# Side-chain changes at an antibody interface with a STAS domain protein

The target is a STAS domain-containing protein from Sphingomonadales, possibly one domain of a longer chain.

Target sequence: MPTITLPPRCDRAAAEALLPEMVAGLGSGALHINARDCTQIGQAMLQLLVSARRTGDGAVIDPSDHLLETARQLGLEAELFDGVAA

The binder is an antibody Fv with a heavy chain (HC) and a light chain (LC).

Starting design: VH: EVQLVQSGAEVKKPGASVKVSCKASGYTFTRHWMHWVRQAPGQGLEWIGGIDPESGETKYRQKFQGRVTMTADTSTSTVYMELSSLRSEDTAVYYCARESVLLSDDFYFFAIDVWGQGTLVTVSS VL: DVQVTQSPSSLSASVGDRVTITCRSSQSLDDGSGYDSLSWYLHKPGKAPQLLIYEASNRASGVPDRFSGSGSGTDFTLTISSLQPEDFATYYCMQNRYYPYTFGQGTKVEIK

Backbone model:
Amino acid sequence: MPTITLPPRCDRAAAEALLPEMVAGLGSGALHINARDCTQIGQAMLQLLVSARRTGDGAVIDPSDHLLETARQLGLEAELFDGVAA
Amino acid sequence: EVQLVQSGAEVKKPGASVKVSCKASGYTFTRHWMHWVRQAPGQGLEWIGGIDPESGETKYRQKFQGRVTMTADTSTSTVYMELSSLRSEDTAVYYCARESVLLSDDFYFFAIDVWGQGTLVTVSS
Amino acid sequence: DVQVTQSPSSLSASVGDRVTITCRSSQSLDDGSGYDSLSWYLHKPGKAPQLLIYEASNRASGVPDRFSGSGSGTDFTLTISSLQPEDFATYYCMQNRYYPYTFGQGTKVEIK
């Protein structure tokens, strides 16, 4: 069960690189995504993380403070993280 | 539309306290830090501090630590800044301002983007 | 505290002129991803400050394209490519990389 680690700069290229790893992991249980190092989140990556949560067996995302605050301001906390009230 | 509406002008004596309100509308109040900035006559802009309305966490510039208290009332979407032990150099226009996430190219960045109209506080004998 | 210093303190210019204002930070404002937490504001008497530029070079929504920001690290520039009558104001840079947030002392732009 591989852990996918996001880079500090989560730009479009990082999202494009993540997509094949997500596809390869489908049907093998929830994806484990380590985003603790993310200091800048892009729109493409954020949309891909939402998709990972909604697709297959879902995903568990370990966020950075930056990702948490960005998700909060966009109203996406419950979409991305377990244990958050809608 | 996003609006920040502040309480009216105040005149205070040295040693008193003032409490300025900032009522937010047009967005989800608890999702954004609120900051307070002042401008004394003939001076530039000075950041006082900020509050996270969801948690109540505050950050204050050191020079105001111990004299300033920021609070938030989520039921009325209102932030308050109270400044105590007023001095004449506290005479200023006080602004509340919202910090937001903004999208540019592919990235989300944080910036203070929306400001209240300002509240004049005059401290005089 | 991070000190932010603007130059010049004031200037006079004619409509149509190119205006340049500089801002220097006592510490690098790079957040480790190649982006710099430096904003520019326009402030007119009796009005609230208005965000022009965030993250050194990004124009805020509704800001005319004659306004541009550039620079990195410790040295930043606001440029008005063709000054308009409505552009006379005081301009401030602000850093939001480190608490406390700090403003430059301001640059007053007067129309000659």
């Amino acid at each position: 069960m591989p852990t996918i680690t996001l880079p500090p700069r989560c730009d479009r290229a990082a999202a494009e690189a993540l997509l094949p790893e997500m596809v390869a992991g489908l049907g093998s249980g929830a994806l484990h995504i380590n985003a603790r190092d993310c200091t800048q989140i892009g729109q493409a990556m954020l949309q891909l993380l939402v998709s990972a949560r909604r697709t297959g067996d879902g995903a568990v995302i370990d966020p950075s403070d930056h990702l948490l605050e960005t998700a909060r301001q966009l109203g996406l906390e419950a979409e991305l993280f377990d244990g958050v009230a809608a | 539309e996003v609006q920040l509406v502040q309480s009216g002008a105040e005149v205070k004596k040295p040693g008193a306290s003032v409490k300025v309100s900032c009522k937010a509308s047009g967005y989800t109040f608890t999702r954004h830090w609120m900051h307070w900035v002042r401008q004394a006559p003939g001076q530039g802009l000075e950041w006082i501090g900020g509050i996270d309305p969801e948690s109540g966490e505050t950050k204050y510039r050191q020079k105001f630590q111990g004299r300033v208290t920021m609070t938030a009332d989520t039921s009325t979407s209102t932030v308050y800044m109270e400044l105590s032990s007023l001095r004449s150099e506290d005479t200023a226009v006080y602004y509340c301002a919202r910090e937001s996430v903004l999208l540019s190219d592919d990235f989300y960045f944080f910036a203070i983007d929306v400001w209240g109209q300002g509240t004049l506080v005059t401290v005089s004998s | 505290d991070v000190q932010v210093t603007q130059s010049p303190s004031s200037l006079s210019a004619s409509v149509g002129d190119r205006v340049t204002i500089t801002c220097r930070s006592s510490q690098s404002l790079d957040d480790g991803s190649g982006y710099d937490s430096l904003s520019w504001y326009l402030h007119k008497p009796g009005k609230a400050p208005q965000l022009l530029i965030y993250e050194a070079s990004n124009r805020a929504s509704g800001v005319p394209d004659r306004f541009s920001g550039s620079g990195s690290g410790t040295d930043f520039t606001l440029t008005i490519s063709s000054l308009q009558p409505e552009d006379f104001a005081t301009y401030y840079c602000m850093q939001n990389r480190y608490y406390p947030y700090t403003f430059g002392q301001g640059t007053k732009v007067e129309i000659k």

The site combines target loops around R9 and Q40 with helical surface around Q43 and from E69 to L74. Binder residues carry an HC or LC label, target residues carry none, and numbering runs sequentially along each chain. All structures and effects on binding are computed predictions, not measurements.

## Round 1: HC D106E/Y108Q

Initially, HC D106 hydrogen bonds to the backbone of R12, Q43 and A44. HC Y108 pairs its backbone with I41 and rests against I41, G42, Q43, L46, T70 and L74. Carrying HC D106E/Y108Q, the antibody is predicted to bind more weakly than the start. It cannot be placed reliably on the target, so contacts cannot show which change is responsible.

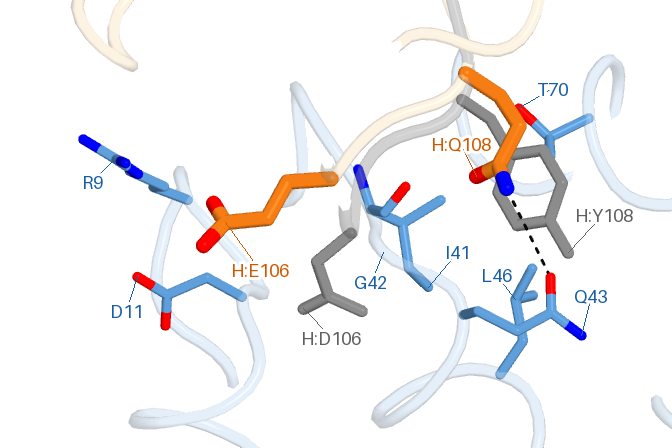
HC D106E/Y108Q near R9, D11, I41, Q43, L46 and T70, with old side chains gray, new ones orange and target residues blue. Throughout, dashed lines are the polar contacts of just the one model drawn; a bond that most other predictions lack is treated as absent in the text.

## Round 2: HC D52P and LC Y35N

HC D52 forms a salt bridge with R72, and LC Y35 hydrogen bonds to R9. The predicted outcome for HC D52P with LC Y35N, relative to the start, is a wash. The proline makes no lasting contact, while the asparagine bonds to Q40 and the T39 backbone. Gains may offset losses, and neither change is kept.

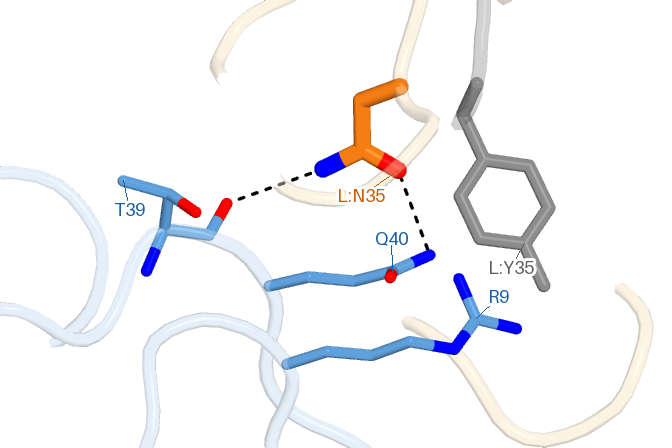
LC Y35N with target R9, T39 and Q40.

## Round 3: HC Y108F

HC Y108F removes the hydroxyl from the ring lying against L46, T70 and L74. It appears inconsequential for modelled binding and is set aside. Phenylalanine touches the same residues and preserves the I41 backbone bond, suggesting that the hydroxyl contributes little.

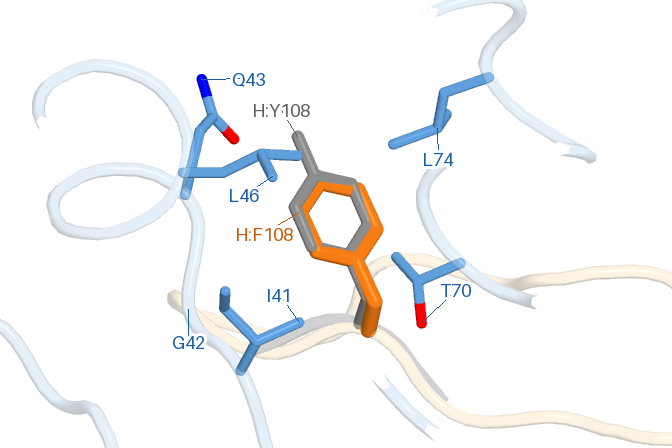
HC Y108F with target I41, G42, Q43, L46, T70 and L74.

## Round 4: LC Y35F

LC Y35 both leans on R9 and hydrogen bonds to it. Once LC Y35F is introduced, the antibody is predicted to bind more tightly, becoming the best design so far. The ring loses its hydrogen bond but touches both R9 and Q40, and LC D31 gains contact with T39 and Q40. Removing the hydroxyl may let this loop settle more snugly.

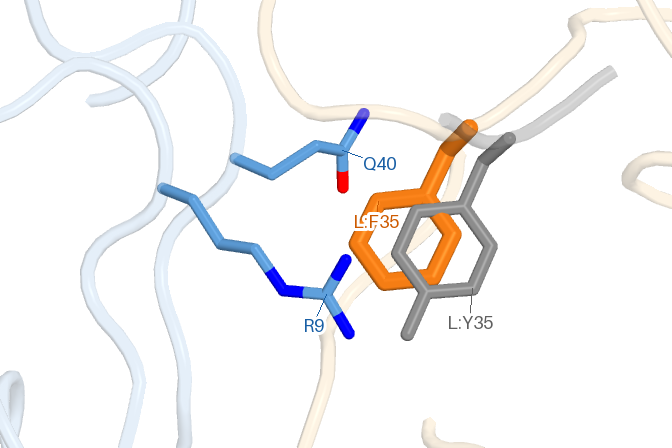
LC Y35F with target R9 and Q40.

## Round 5: HC Y108R

HC Y108R puts a charged side chain where the ring meets L46, T70 and L74. Of the variant and the best design so far, the better predicted binder is the latter, by far. No reliable binding arrangement emerges, plausibly because this largely nonpolar patch cannot compensate for burying a charge.

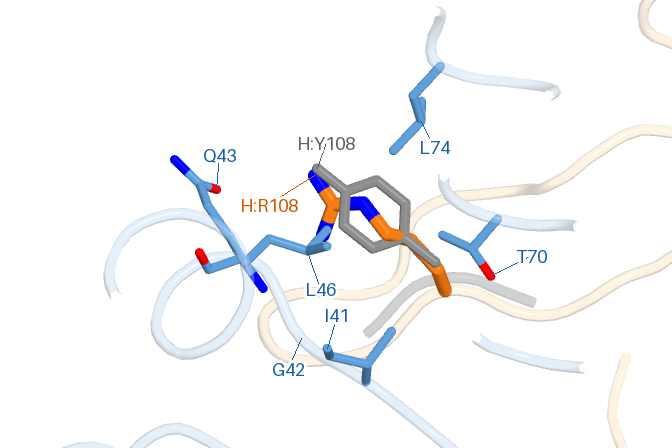
HC Y108R with target I41, Q43, L46, T70 and L74.

## Round 6: HC W33Y/L103Y

HC W33 only grazes E69 and R72, while HC L103 rests on Q43. According to the prediction, HC W33Y/L103Y makes the binder worse at holding the target. HC Y33 lies against E69, HC Y103 hydrogen bonds to Q43, and LC D31 trades contact with Q40 for more with T39. These contacts do not clearly explain the loss.

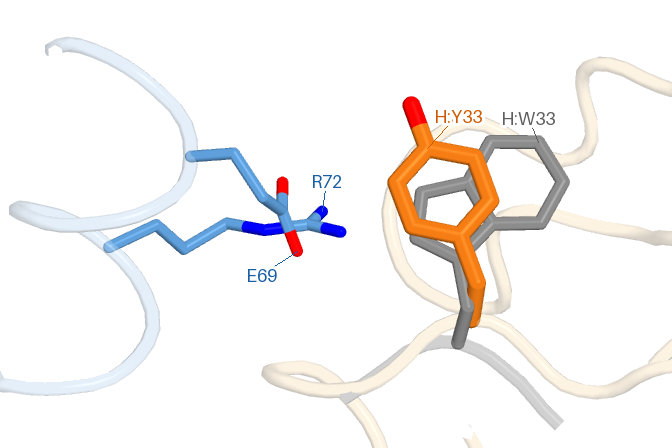
HC W33Y with target E69 and R72.

## Round 7: HC Y108F

HC Y108F returns, now alongside LC F35, at the ring covering L46, T70 and L74. Carrying it, the antibody is expected to bind much like the best design so far, which stays in place. The contacts are unchanged, again implying a dispensable hydroxyl.

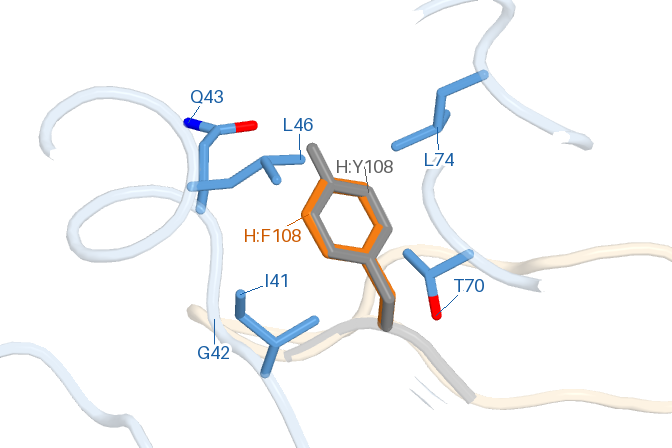
HC Y108F with target I41, Q43, L46, T70 and L74.

## Round 8: HC S100N

HC S100 just brushes Q73. The computed outcome for HC S100N, against the best design so far, is a gain, and the change is kept. Asparagine is equally peripheral. HC R31 moves its contact from Q73 to G75, and HC E99 approaches the similarly charged E69. None of this readily explains the gain, which may be indirect.

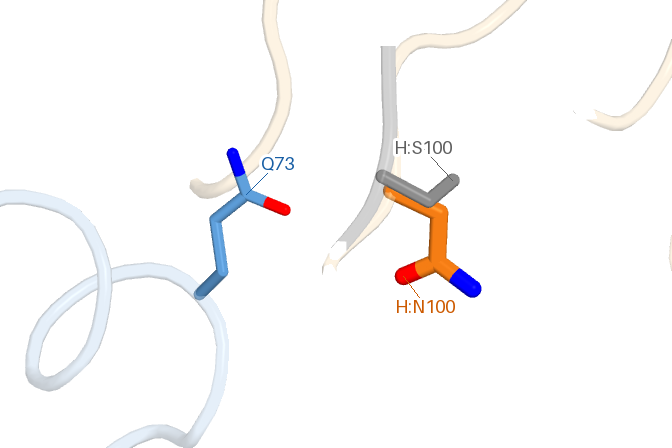
HC S100N with target Q73.

## Round 9: HC E54R/Y108F

HC E54 forms a salt bridge with R72 but sits near the negative E77, while HC Y108 covers the L46 and L74 patch. HC E54R/Y108F appears beneficial to predicted binding, and both changes are carried forward. The arginine forms a salt bridge with E77 and lies against R72 despite their shared charge, and the phenylalanine retains the old contacts. Because HC Y108F alone is neutral in earlier backgrounds, the charge reversal is the likelier cause.

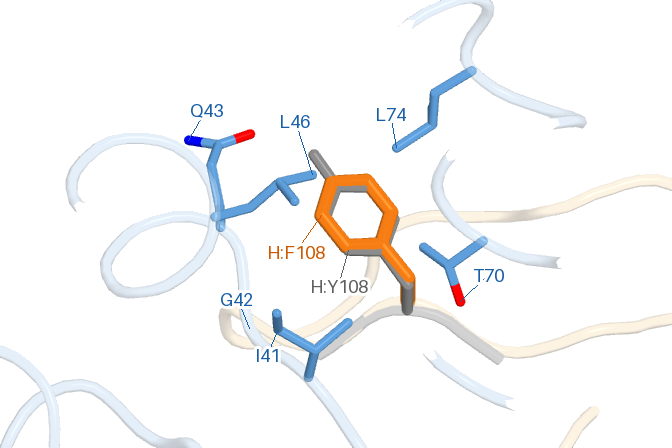
HC Y108F with target I41, Q43, L46, T70 and L74.

## Round 10: HC R31N/F107L

HC R31 touches R72 and G75, its backbone bonding to R72, and HC F107 spreads over R9, D11, Q40, I41 and G42. Once HC R31N/F107L is introduced, modelled binding tightens, and both changes are kept. The asparagine adds a hydrogen bond to the R72 backbone, while the leucine touches only D11, Q40 and I41. Either the added bond or an easier fit could be responsible.

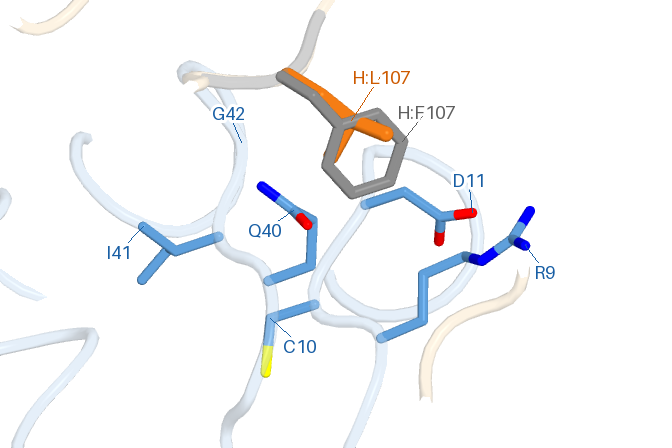
HC F107L with target R9, D11, Q40, I41 and G42.

## Round 11: HC N31I/F108H

HC N31I/F108H replaces the amide bonded to R72 and the ring against L46, T70 and L74. Between this variant and the best design so far, the prediction strongly favors the latter. The antibody shifts, with HC I31 meeting T70 and Q73, HC H108 meeting Q43 and A44, and HC T30 and HC R54 losing contacts with R72. Disturbing both parts of the interface probably unseats it, though the effects cannot be separated.

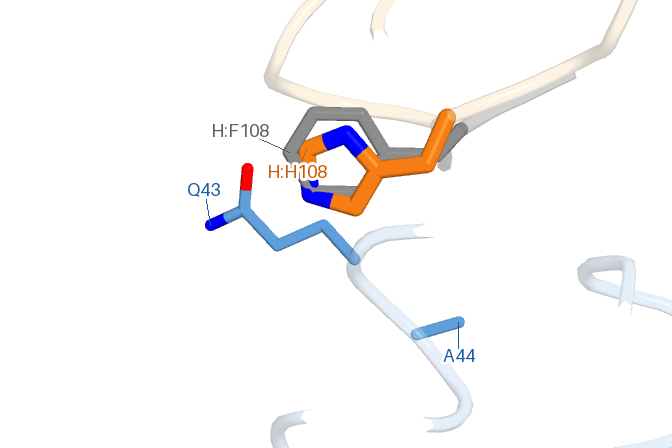
HC F108H with target Q43 and A44, the old binder superimposed on the new pose.

## Round 12: LC G34Q

LC G34 has no consistent contact with the target. According to the prediction, LC G34Q makes the binder no better or worse at holding it, and the change is dropped. The glutamine hydrogen bonds to R9, but such a bond may barely repay the cost of displacing water and ordering flexible side chains.

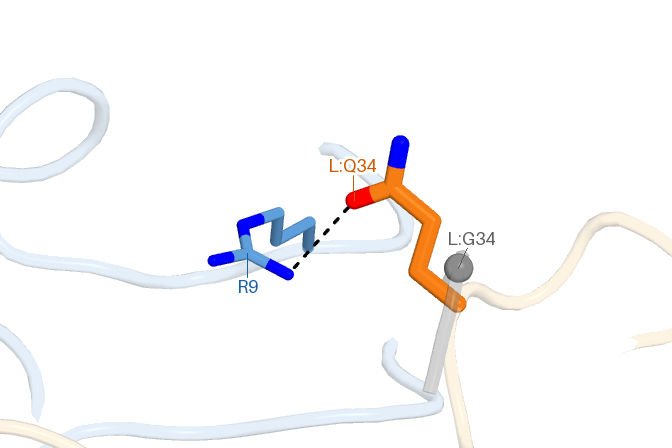
LC G34Q with target R9.

## Round 13: HC D52Y/L103T

HC D52 pairs with the charge of R72, and HC L103 leans on Q43. Carrying HC D52Y/L103T, the antibody is predicted to bind far more weakly than the best design so far. The tyrosine touches R72 without a salt bridge, the threonine loses Q43, and HC T30 and HC R54 lose their R72 contacts. Since round 2 tolerates losing that bridge, crowding by tyrosine or the missing Q43 contact may matter more.

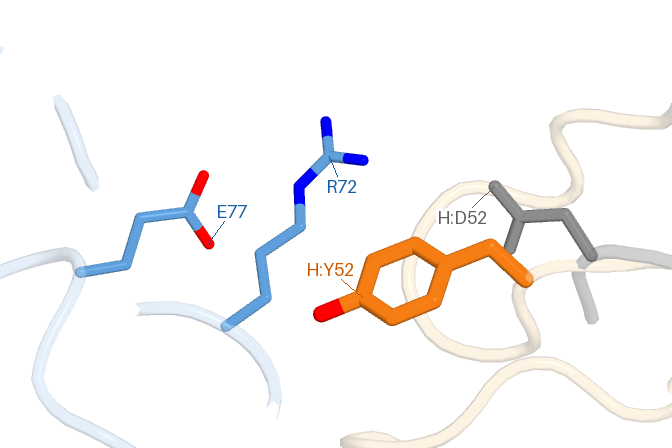
HC D52Y with target R72 and E77.

## Round 14: HC L103Y and LC F35Q

HC L103 touches Q43, and LC F35 lies against R9 and Q40. The modelled outcome for HC L103Y with LC F35Q, compared with the best design so far, is a wash, and neither is kept. The tyrosine adds a hydrogen bond to Q43, the glutamine retains only Q40, and HC F109 loses Q40. These effects may cancel.

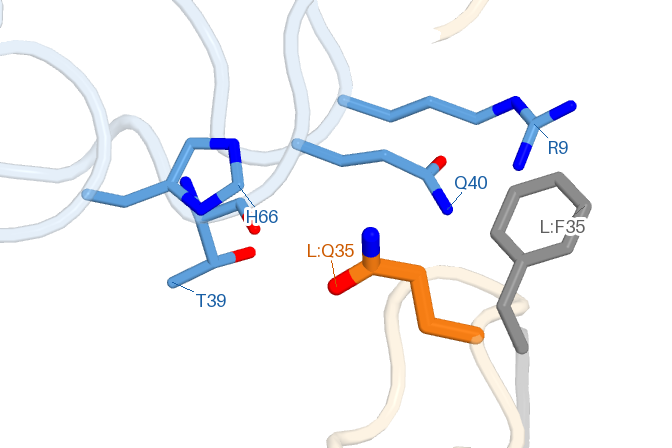
LC F35Q with target R9, T39, Q40 and H66.

## Round 15: HC N100H

HC N100 makes only glancing contact with Q73. HC N100H appears inconsequential for predicted binding, so asparagine stays. Histidine is similarly marginal, and although HC E99 gains a hydrogen bond to Q73, it seems to add little.

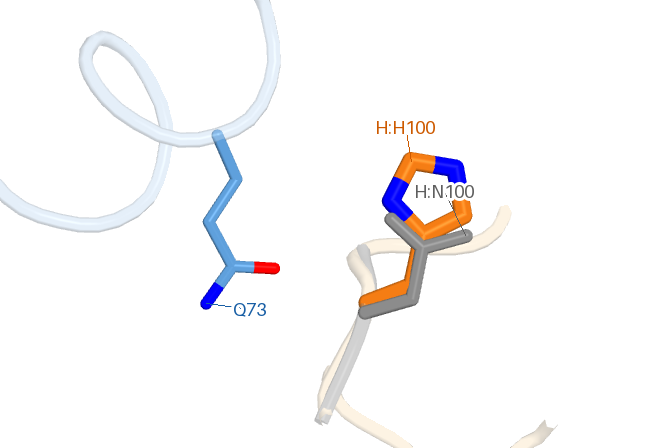
HC N100H with target Q73.

## Round 16: HC F108K

HC F108 sits against G42, Q43, L46, T70 and L74. Once HC F108K is introduced, the antibody is expected to become a much weaker binder. Lysine keeps the I41 backbone bond, reaches most of the same residues and hydrogen bonds to Q43. A thin, charged chain probably makes a poor substitute for a broad nonpolar ring, even among similar neighbors.

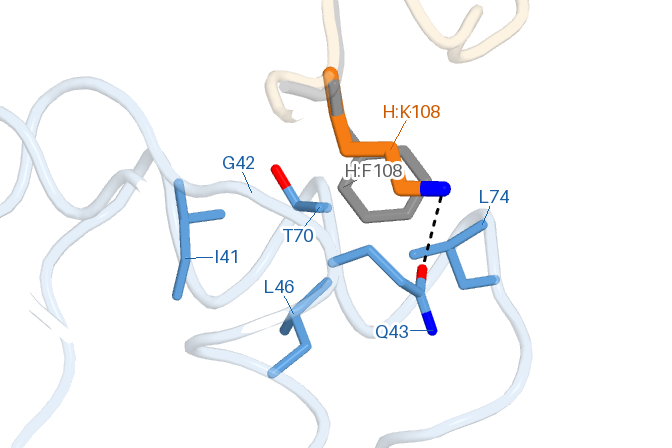
HC F108K with target I41, Q43, L46, T70 and L74.

## Round 17: HC N31K/L107F

HC N31K/L107F replaces the asparagine bonded to R72 and the leucine touching D11, Q40 and I41. Of this variant and the best design so far, the latter is much the better predicted binder. Lysine keeps only its own backbone's bond to R72, while phenylalanine regains R9 and G42. The result agrees with round 10, but again leaves open which position matters.

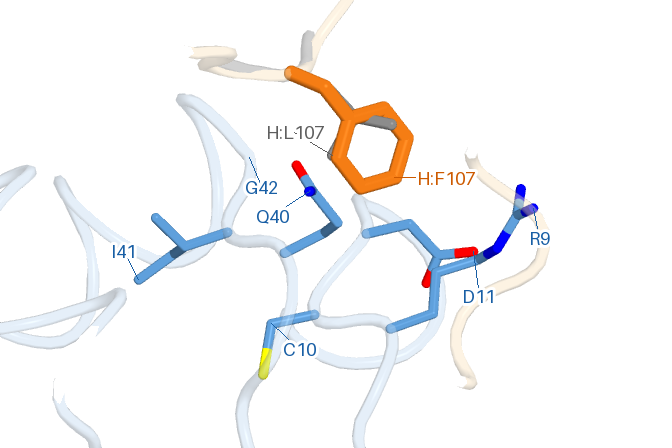
HC L107F with target R9, D11, Q40, I41 and G42.

## Round 18: HC F108S

HC F108 bonds through its backbone to Q40 and I41 and covers L46, T70 and L74. According to the prediction, HC F108S makes the binder far worse at holding the target. The antibody docks differently, with serine bonding to I41 and Q43 but missing L46, T70 and L74. It is probably too small and polar to fill the ring's place.

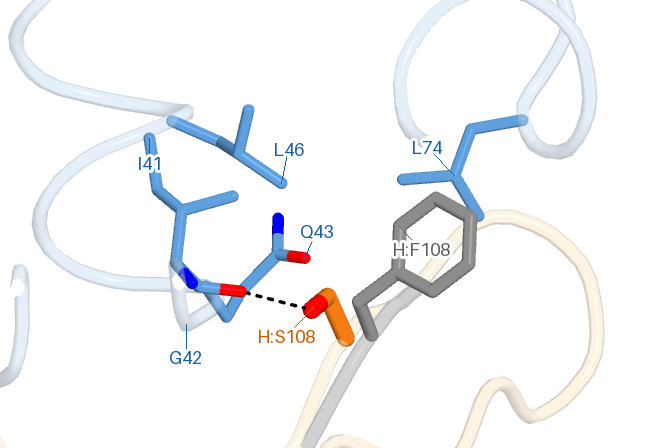
HC F108S with target I41, G42, Q43, L46 and L74, the old binder superimposed on the new pose.

## The design carrying HC R31N/E54R/S100N/F107L/Y108F and LC Y35F

The best design overall comes from round 10. It has a confidently modelled interface and is predicted to bind far better than the start.

Final design: VH: EVQLVQSGAEVKKPGASVKVSCKASGYTFTNHWMHWVRQAPGQGLEWIGGIDPRSGETKYRQKFQGRVTMTADTSTSTVYMELSSLRSEDTAVYYCARENVLLSDDLFFFAIDVWGQGTLVTVSS VL: DVQVTQSPSSLSASVGDRVTITCRSSQSLDDGSGFDSLSWYLHKPGKAPQLLIYEASNRASGVPDRFSGSGSGTDFTLTISSLQPEDFATYYCMQNRYYPYTFGQGTKVEIK

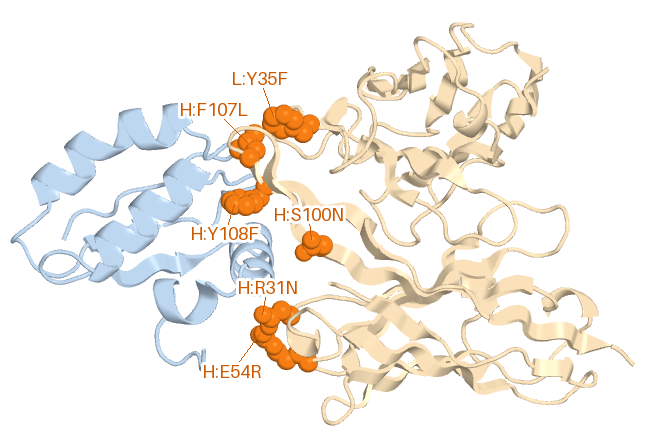
The whole final complex, with the target pale blue, the binder pale orange and side chains that differ from the start as orange spheres.

Above all, the predictions favor phenylalanine or tyrosine at HC 108, with the ring against L46, T70 and L74 and the backbone paired with I41. Around it, HC D106 bonds to the target backbone, HC L103 rests on Q43, and HC V101 and HC F110 cover the helix bearing Q73.

Near R72, they favor asparagine at HC 31, supported only in combination with leucine at HC 107 beside Q40. They also favor arginine at HC 54, which reaches E77 while HC D52 pairs with R72. Phenylalanine is preferred to tyrosine at LC 35, and asparagine to serine at HC 100, where histidine does about as well as asparagine.

The predictions argue most clearly against arginine, lysine or serine at HC 108. Glutamine and histidine there also fare poorly, though only alongside other changes, as do the pairs HC W33Y/L103Y, HC D52Y/L103T and HC N31K/L107F. Extra hydrogen bonds at the rim do not reliably improve predicted binding, and new polar contacts do not make up for losing the nonpolar ring at HC 108.